# Designing a minibinder against phosphocarrier protein HPr

The target is the phosphocarrier protein HPr from Bacillota.

Target sequence: MVEKVFTVKNPTGLHARPATLLVQKASSFPCEITIVKGDKQVNAKSIMGIMSLGVRQGDEIKVVVNGENEDEALQAIGEILESEHE

Starting binder sequence: HLSKKELKRKIKYYIPLFRFLVENLFDINGIDDPEMIDLIVSDFRKKVKKAKSLKQIKRTFDRYFPIAVKHIGNPEELIKKLQ

A model of the two together, with the target as the first chain:
Amino acid sequence: MVEKVFTVKNPTGLHARPATLLVQKASSFPCEITIVKGDKQVNAKSIMGIMSLGVRQGDEIKVVVNGENEDEALQAIGEILESEHE
Amino acid sequence: HLSKKELKRKIKYYIPLFRFLVENLFDINGIDDPEMIDLIVSDFRKKVKKAKSLKQIKRTFDRYFPIAVKHIGNPEELIKKLQ
Repeated sequence: MVEKVFTVKNPTGLHARPATLLVQKASSFPCEITIVKGDKQVNAKSIMGIMSLGVRQGDEIKVVVNGENEDEALQAIGEILESEHE
Repeated sequence: HLSKKELKRKIKYYIPLFRFLVENLFDINGIDDPEMIDLIVSDFRKKVKKAKSLKQIKRTFDRYFPIAVKHIGNPEELIKKLQ
């Protein structure tokens, strides 16, 4: 199990397009991926879960990954969260 | 918690949202197939109209969006999974 806190740099936060990209990337990994914002947590593979968090640019988001390929998954999700592109 | 009228209003909002998310998914993957988008959205619309709560609307999203994610490059398999 690995975890890391990322600061969201995407100017739209995790709105529709970055949320879709994150869900697609998360779904490519067999591990369990959890996105934590404050006292809320959601499955990174759930589009409605991700959209419901209301993540905005500058928010601090913890990513918790447990299972096969957890290091690669953590890195890939972090790159999306810290991307300044949509 | 939602009245029947309020639930119908939510469903009408979530159908275009679902379409927009599927369009983004296709665009991210470089796939231009508006007929397949129409098929996916049509099946979602039929299912989400049966939802009795906001929770069921969200469950319908989480049922159908992963099917699109998994099978976007294989239209024959995608059609099978929607049926």

All structures here, and every verdict on whether a substitution helps or harms binding, are computed rather than measured.

## Binder helices 1 and 3 against the target

Step 1 substitutes L to I at position 25 in binder helix 1, where the leucine rests against target T20 and Q24. When it is applied, predicted contact with the target should weaken sharply. No reliable binding arrangement emerges, and the starting design is kept. Isoleucine is as large as leucine but branches nearer the backbone, so this site probably demands a particular shape.

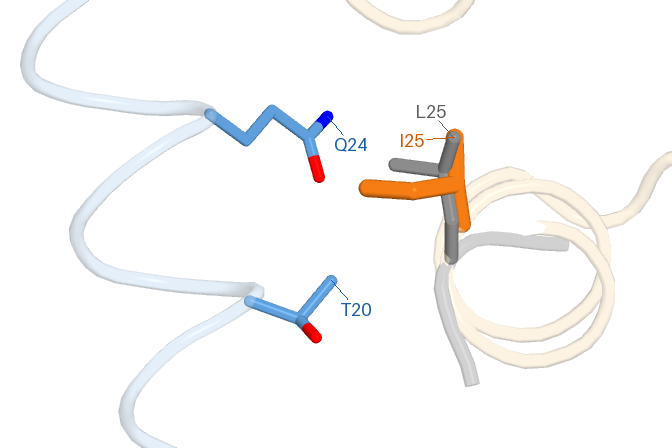
L to I at position 25, with the old side chain in gray, the new one in orange and target T20 and Q24 in blue. Only one of the repeated predictions is pictured each time, with dashes for its possible hydrogen bonds; the text counts only contacts that most of the models share.

Step 2 combines S to K at position 42, V to I at position 69, H to N at position 71 and P to F at position 75. Only V69, in helix 3, has a steady partner, target Q24. With these substitutions, the binder may well bind less avidly, by prediction, and they are dropped. I69 reaches target V23 as well as Q24, binder D62 gains hydrogen bonds to the backbone of target I47 and M48, and the other new residues make no lasting contact. These contacts do not explain the loss.

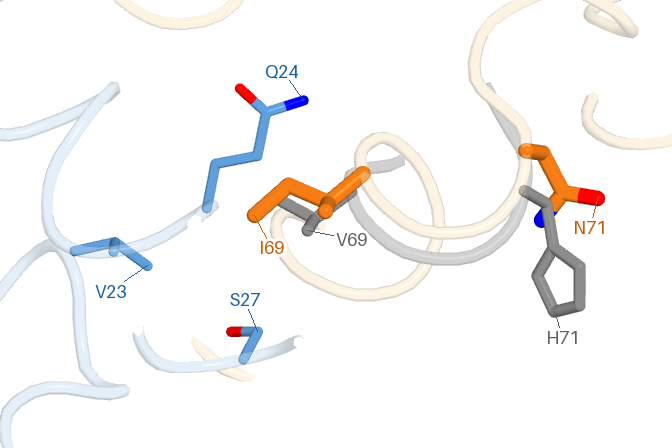
V to I at position 69 and H to N at position 71, with target V23, Q24 and S27.

Step 3 substitutes D to R at position 27, where the aspartate forms a salt bridge with target R17. This variant is predicted to bind worse, so D27 stays. The binder sits differently, and its new arginine finds no steady partner. Reversing the charge likely turns attraction to target R17 into repulsion.

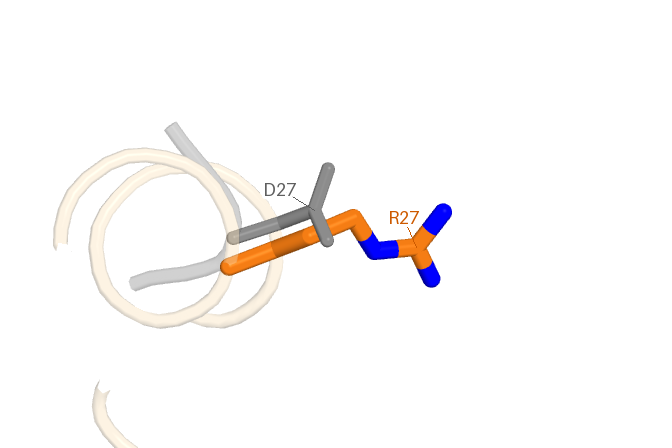
D to R at position 27, with the old binder laid onto the new pose and no target residue near enough to draw.

Step 4 makes F to I at position 20, L to N at position 25, D to W at position 62 and F to N at position 65. Binder F20 touches target A16, L25 meets target T20 and Q24, D62 hydrogen-bonds to target S46, and F65 covers target T20, V23 and I47. The result is a far weaker predicted hit than the best design so far, cannot be placed with confidence, and is set aside. Lost hydrophobic packing is a plausible cause, though no single substitution can be blamed.

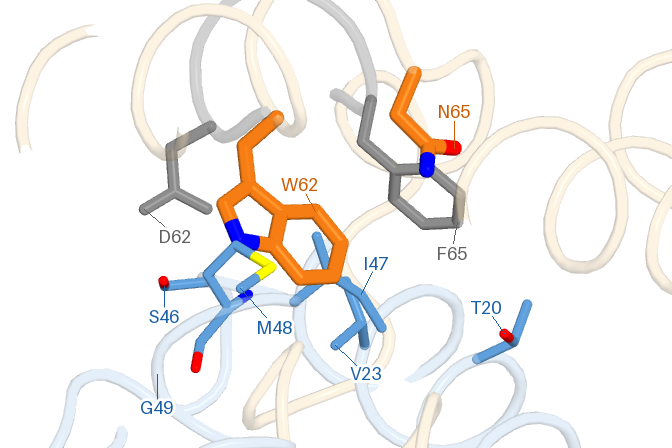
F to N at position 65 and D to W at position 62, laid onto the earlier pose near target T20, V23, S46, I47 and M48.

Step 5 tries I to Q at position 28, where the isoleucine nestles among target R17, T20 and L21. Modelled binding drops steeply, leaving no trustworthy complex, and I28 is retained. A polar amide is probably a poor replacement against the nonpolar parts of those side chains.

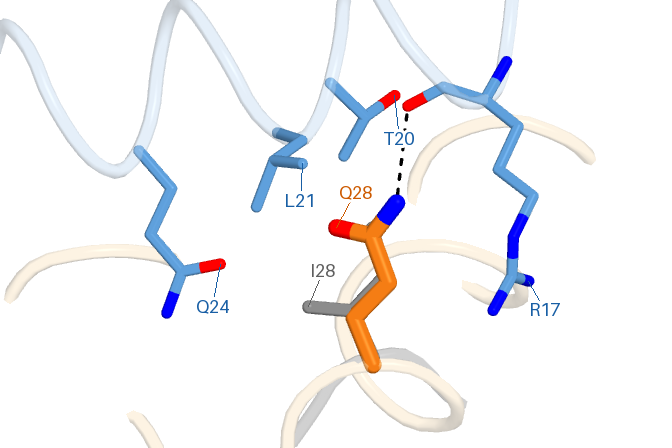
I to Q at position 28, with target R17, T20, L21 and Q24.

Step 6 combines F to I at position 20, L to W at position 25, F to Y at position 65 and V to N at position 69. Together the old residues cover target A16, T20, V23, Q24 and I47. When this set is applied, computed binding should weaken greatly. The variant has no dependable pose and is discarded. Extra bulk at 25 and extra polarity at 65 and 69 could each disturb the packing.

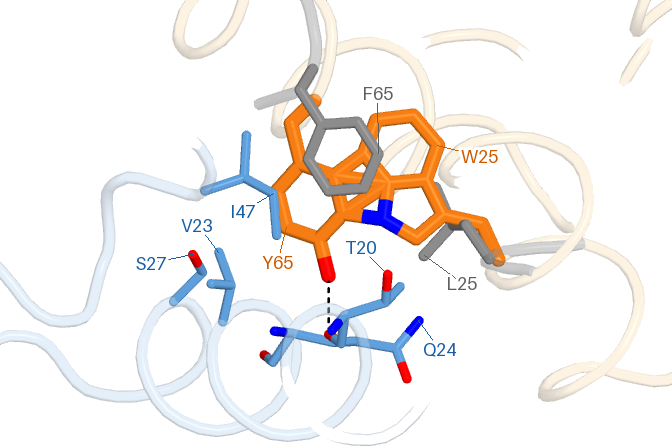
F to Y at position 65 and L to W at position 25, with target T20, V23, Q24, S27 and I47.

Step 7 makes N to G at position 24, L to A at position 25, N to F at position 29 and D to A at position 62. Binder N24 lies against target R17 and L25 against target T20 and Q24, while N29 and D62 hydrogen-bond to target Q24 and S46, respectively. With these changes, the binder may well bind far less avidly, and the prediction settles on no clear arrangement. Packing and hydrogen bonds are probably lost together, and glycine may loosen helix 1. None is kept.

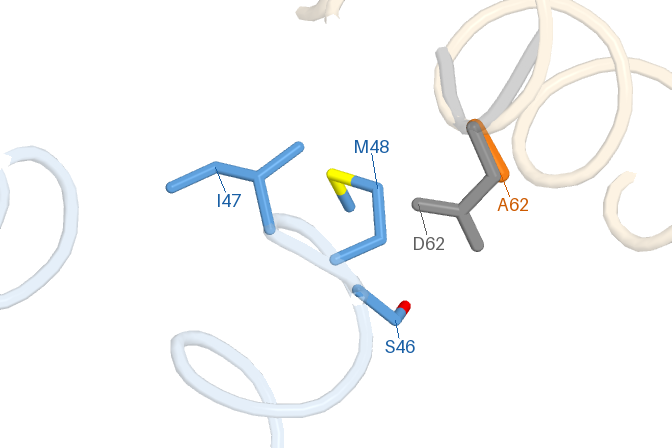
D to A at position 62, laid onto the earlier pose near target S46, I47 and M48.

Step 8 substitutes L to M at position 25, again replacing the leucine against target T20 and Q24. The verdict on this variant is much worse predicted binding, with no reliable placement, so L25 stays. Since flexible methionine and branched isoleucine both fare badly, hydrophobic character alone seems insufficient here.

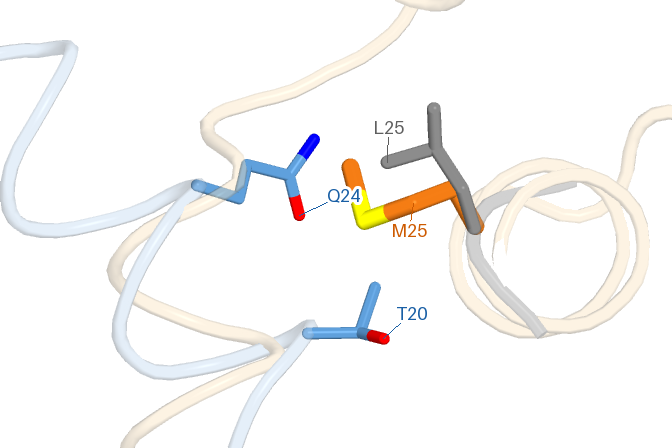
L to M at position 25, laid onto the earlier pose near target T20 and Q24.

Step 9 substitutes F to D at position 65, whose ring lies across target T20, V23 and I47. This binder is a much weaker computed hit than the best design so far, and is rejected. No convincing complex forms, likely because aspartate removes a broad nonpolar surface and puts a charge against a largely hydrophobic patch.

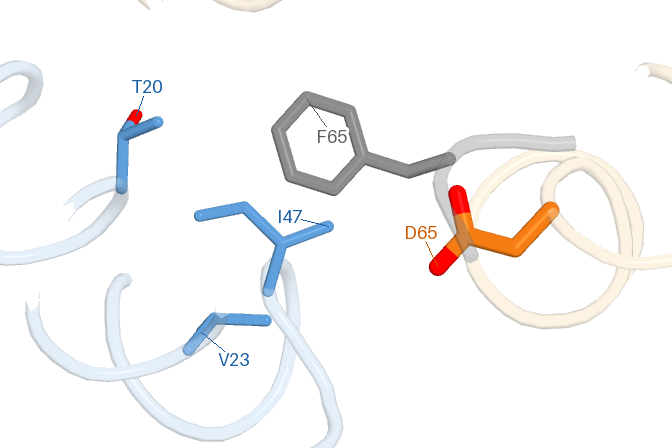
F to D at position 65, laid onto the earlier pose near target T20, V23 and I47.

Step 10 tries D to A at position 27, N to S at position 29, D to I at position 62 and F to Y at position 65. The first three old residues make polar links to target R17, Q24 and S46, respectively, and F65 sits on target T20, V23 and I47. Predicted binding falls heavily and the pose is uncertain, perhaps because several polar anchors go at once. The starting design remains the best design so far.

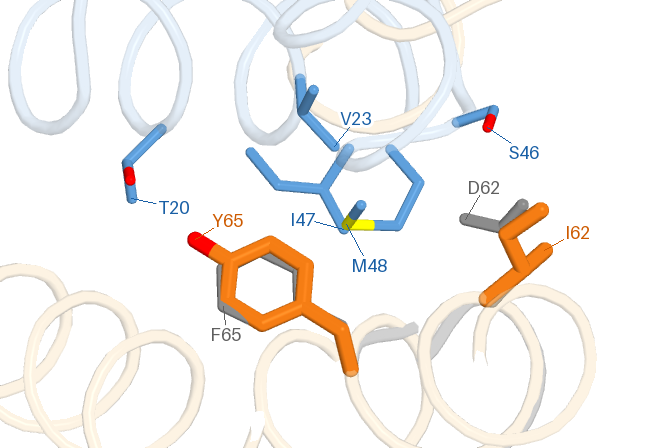
F to Y at position 65 and D to I at position 62, laid onto the earlier pose near target T20, V23, S46, I47 and M48.

## Around target Q24 and the S46 to M48 stretch

Step 11 makes V to I at position 69 alone, where the valine touches target Q24. When it is applied, predicted contact with the target should strengthen greatly, and this becomes the best design so far. I69 keeps target Q24 and adds target V23, so its extra carbon probably fills a small gap. The same substitution is part of step 2, which suggests that one or more of its companions there outweigh its benefit.

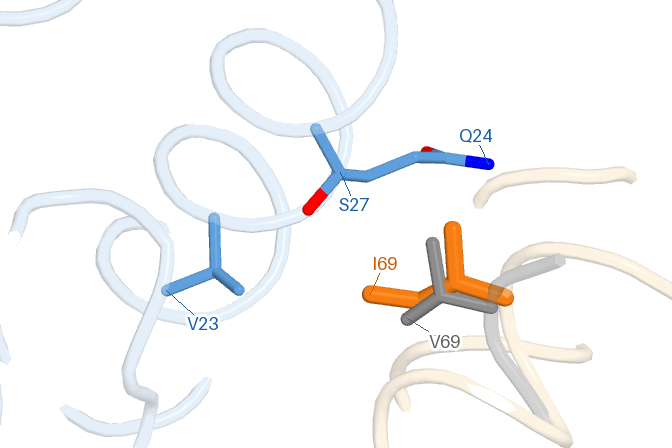
V to I at position 69, with target V23, Q24 and S27.

Step 12 substitutes D to N at position 62 in the I69 design, where the aspartate touches and hydrogen-bonds to target S46. With asparagine, the modelled binder may well bind much less avidly, so D62 stays. The pose changes and N62 holds no steady contact. A carboxylate probably suits this spot, where a target helix begins, because it can accept hydrogen bonds from both the serine and exposed backbone NH groups.

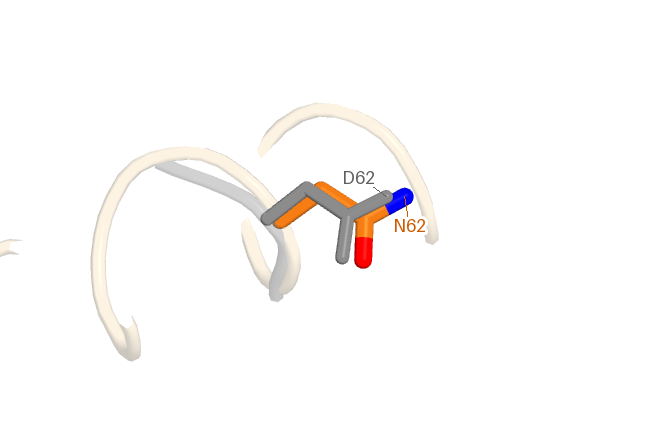
D to N at position 62, with the old binder laid onto the new pose and no target residue near enough to draw.

Step 13 replaces the same partner of target S46, with D to K at position 62. This variant is expected to bind far worse, has no credible pose and is dropped. Lysine is longer and its charged amine cannot accept hydrogen bonds, which fits the inferred need for a short acidic side chain.

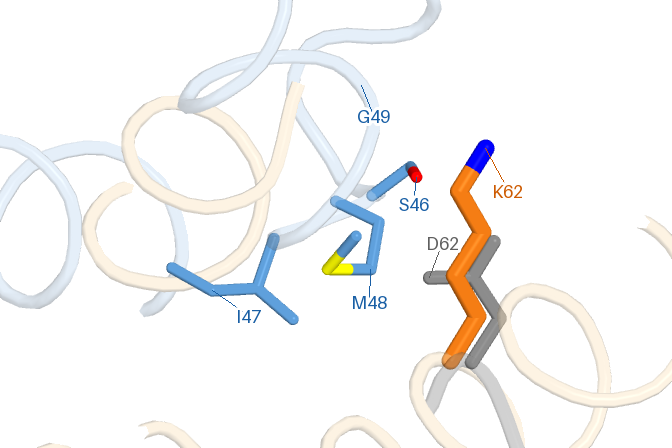
D to K at position 62, laid onto the earlier pose near target S46, I47, M48 and G49.

Step 14 combines L to F at position 25, S to K at position 42, D to L at position 43 and E to D at position 76. Only L25 consistently meets the target, at T20 and Q24. The result is a far weaker predicted hit than the best design so far, with no secure placement, and is not kept. The earlier results at position 25 make the bulky ring a likely cause, but the other changes could contribute.

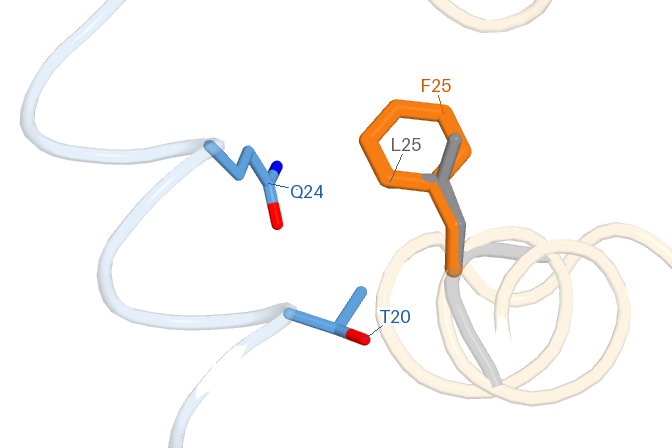
L to F at position 25, with target T20 and Q24.

Step 15 tries K to F at position 58 in helix 3, where the lysine leans on target M48. Modelled binding rises, and F58 joins I69 in the best design so far. The ring keeps the contact with target M48, which binder L17 now touches too. Aromatic rings pair well with methionine, so this probably gives it a better nonpolar enclosure.

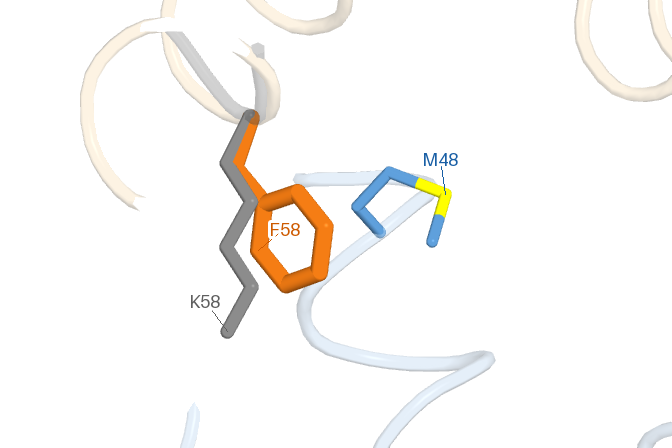
K to F at position 58, with target M48.

## The target helix from R17 to S27

Step 16 substitutes D to W at position 27, the salt-bridge partner of target R17. When it is applied, computed binding should weaken sharply, so D27 is retained. W27 lies against the arginine and binder N24 gains a hydrogen bond to it, but these apparently cannot replace the charge pair. Both single substitutions at this position point to a need for negative charge.

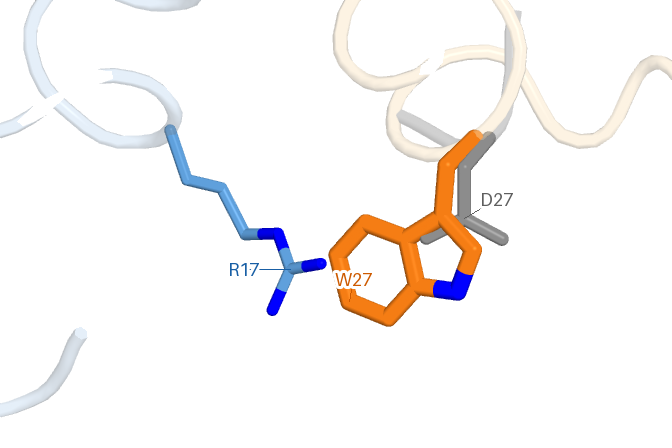
D to W at position 27, with target R17.

Step 17 combines N to E at position 24, P to L at position 66, I to K at position 72 and P to K at position 75. Binder N24 rests against target R17, and the others have no steady target partner. With this set, the binder may well bind more avidly, by prediction, and all four are carried forward.

E24 forms a salt bridge with target R17, K72 hydrogen-bonds to target Q24 from a loop, L66 only grazes target S27 and K45, and K75 makes no lasting contact. Binder D62 now touches target M48 and hydrogen-bonds to the backbone of target I47 and M48, while binder L17 loses target M48 and binder L21 loses target I47. The new polar links may explain the gain, and removing prolines may steady the helices, but no substitution is tested alone.

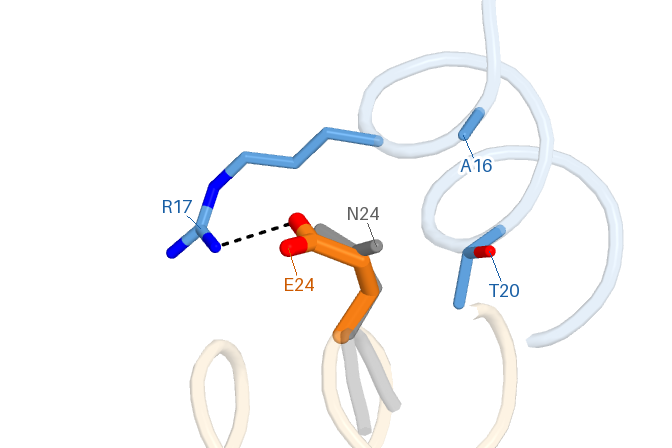
N to E at position 24, with target A16, R17 and T20.

Step 18 substitutes I to S at position 69, where the isoleucine presses against target V23 and Q24. The verdict here is much worse predicted binding, and I69 stays. S69 just brushes target Q24, and binder F65 also loses target V23. The small polar side chain likely leaves open the space that valine fills partly and isoleucine fills better.

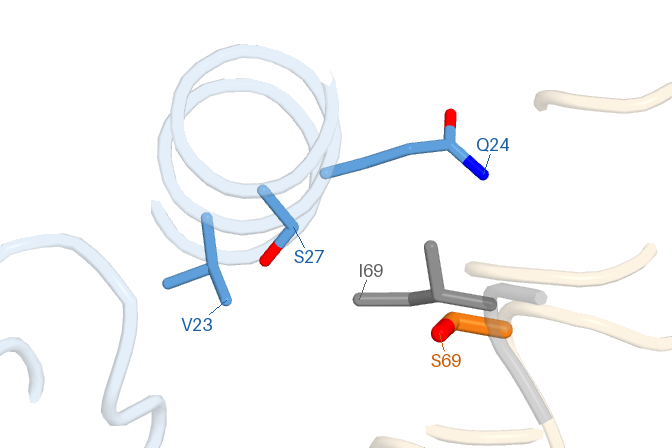
I to S at position 69, with target V23, Q24 and S27.

## The whole interface

The best design overall comes from step 17 and differs from the start by E24, F58, L66, I69, K72 and K75. It is predicted to bind far better than the starting design, and its interface is modelled with confidence.

Final binder sequence: HLSKKELKRKIKYYIPLFRFLVEELFDINGIDDPEMIDLIVSDFRKKVKKAKSLKQIFRTFDRYFLIAIKHKGNKEELIKKLQ

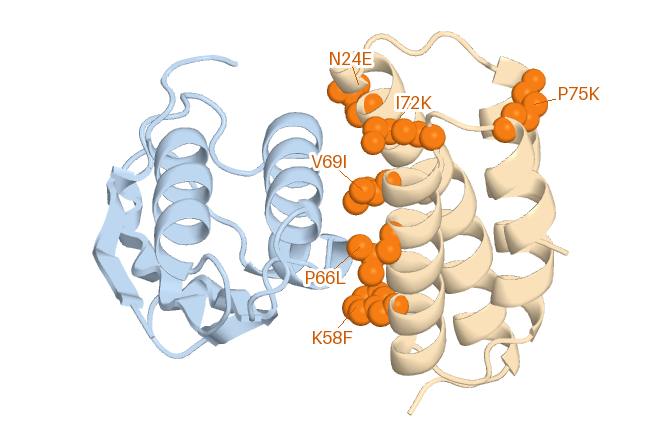
The final complex, with the target in pale blue, the binder in pale orange and side chains that differ from the start as orange spheres.

The predictions favor a closely fitted nonpolar center: leucine at binder position 25 on target T20, isoleucine at 28 against target R17, T20 and L21, phenylalanine at 65 across target T20, V23 and I47, and isoleucine at 69 on target V23 and Q24. Around target M48 they favor phenylalanine over lysine at 58, alongside binder Y14 and F61, which are never varied.

They also favor acidic anchors, with aspartate at 27 for target R17 and aspartate at 62 for target S46 and the neighboring backbone. Binder E24 adds a salt bridge to target R17, and binder N29 and K72 hydrogen-bond to target Q24, though these three are only changed in groups. The changes to avoid, by prediction, are removing or reversing the charge at 27 or 62, placing polar side chains at 28, 65 or 69, and replacing L25, even with a similar hydrophobic residue.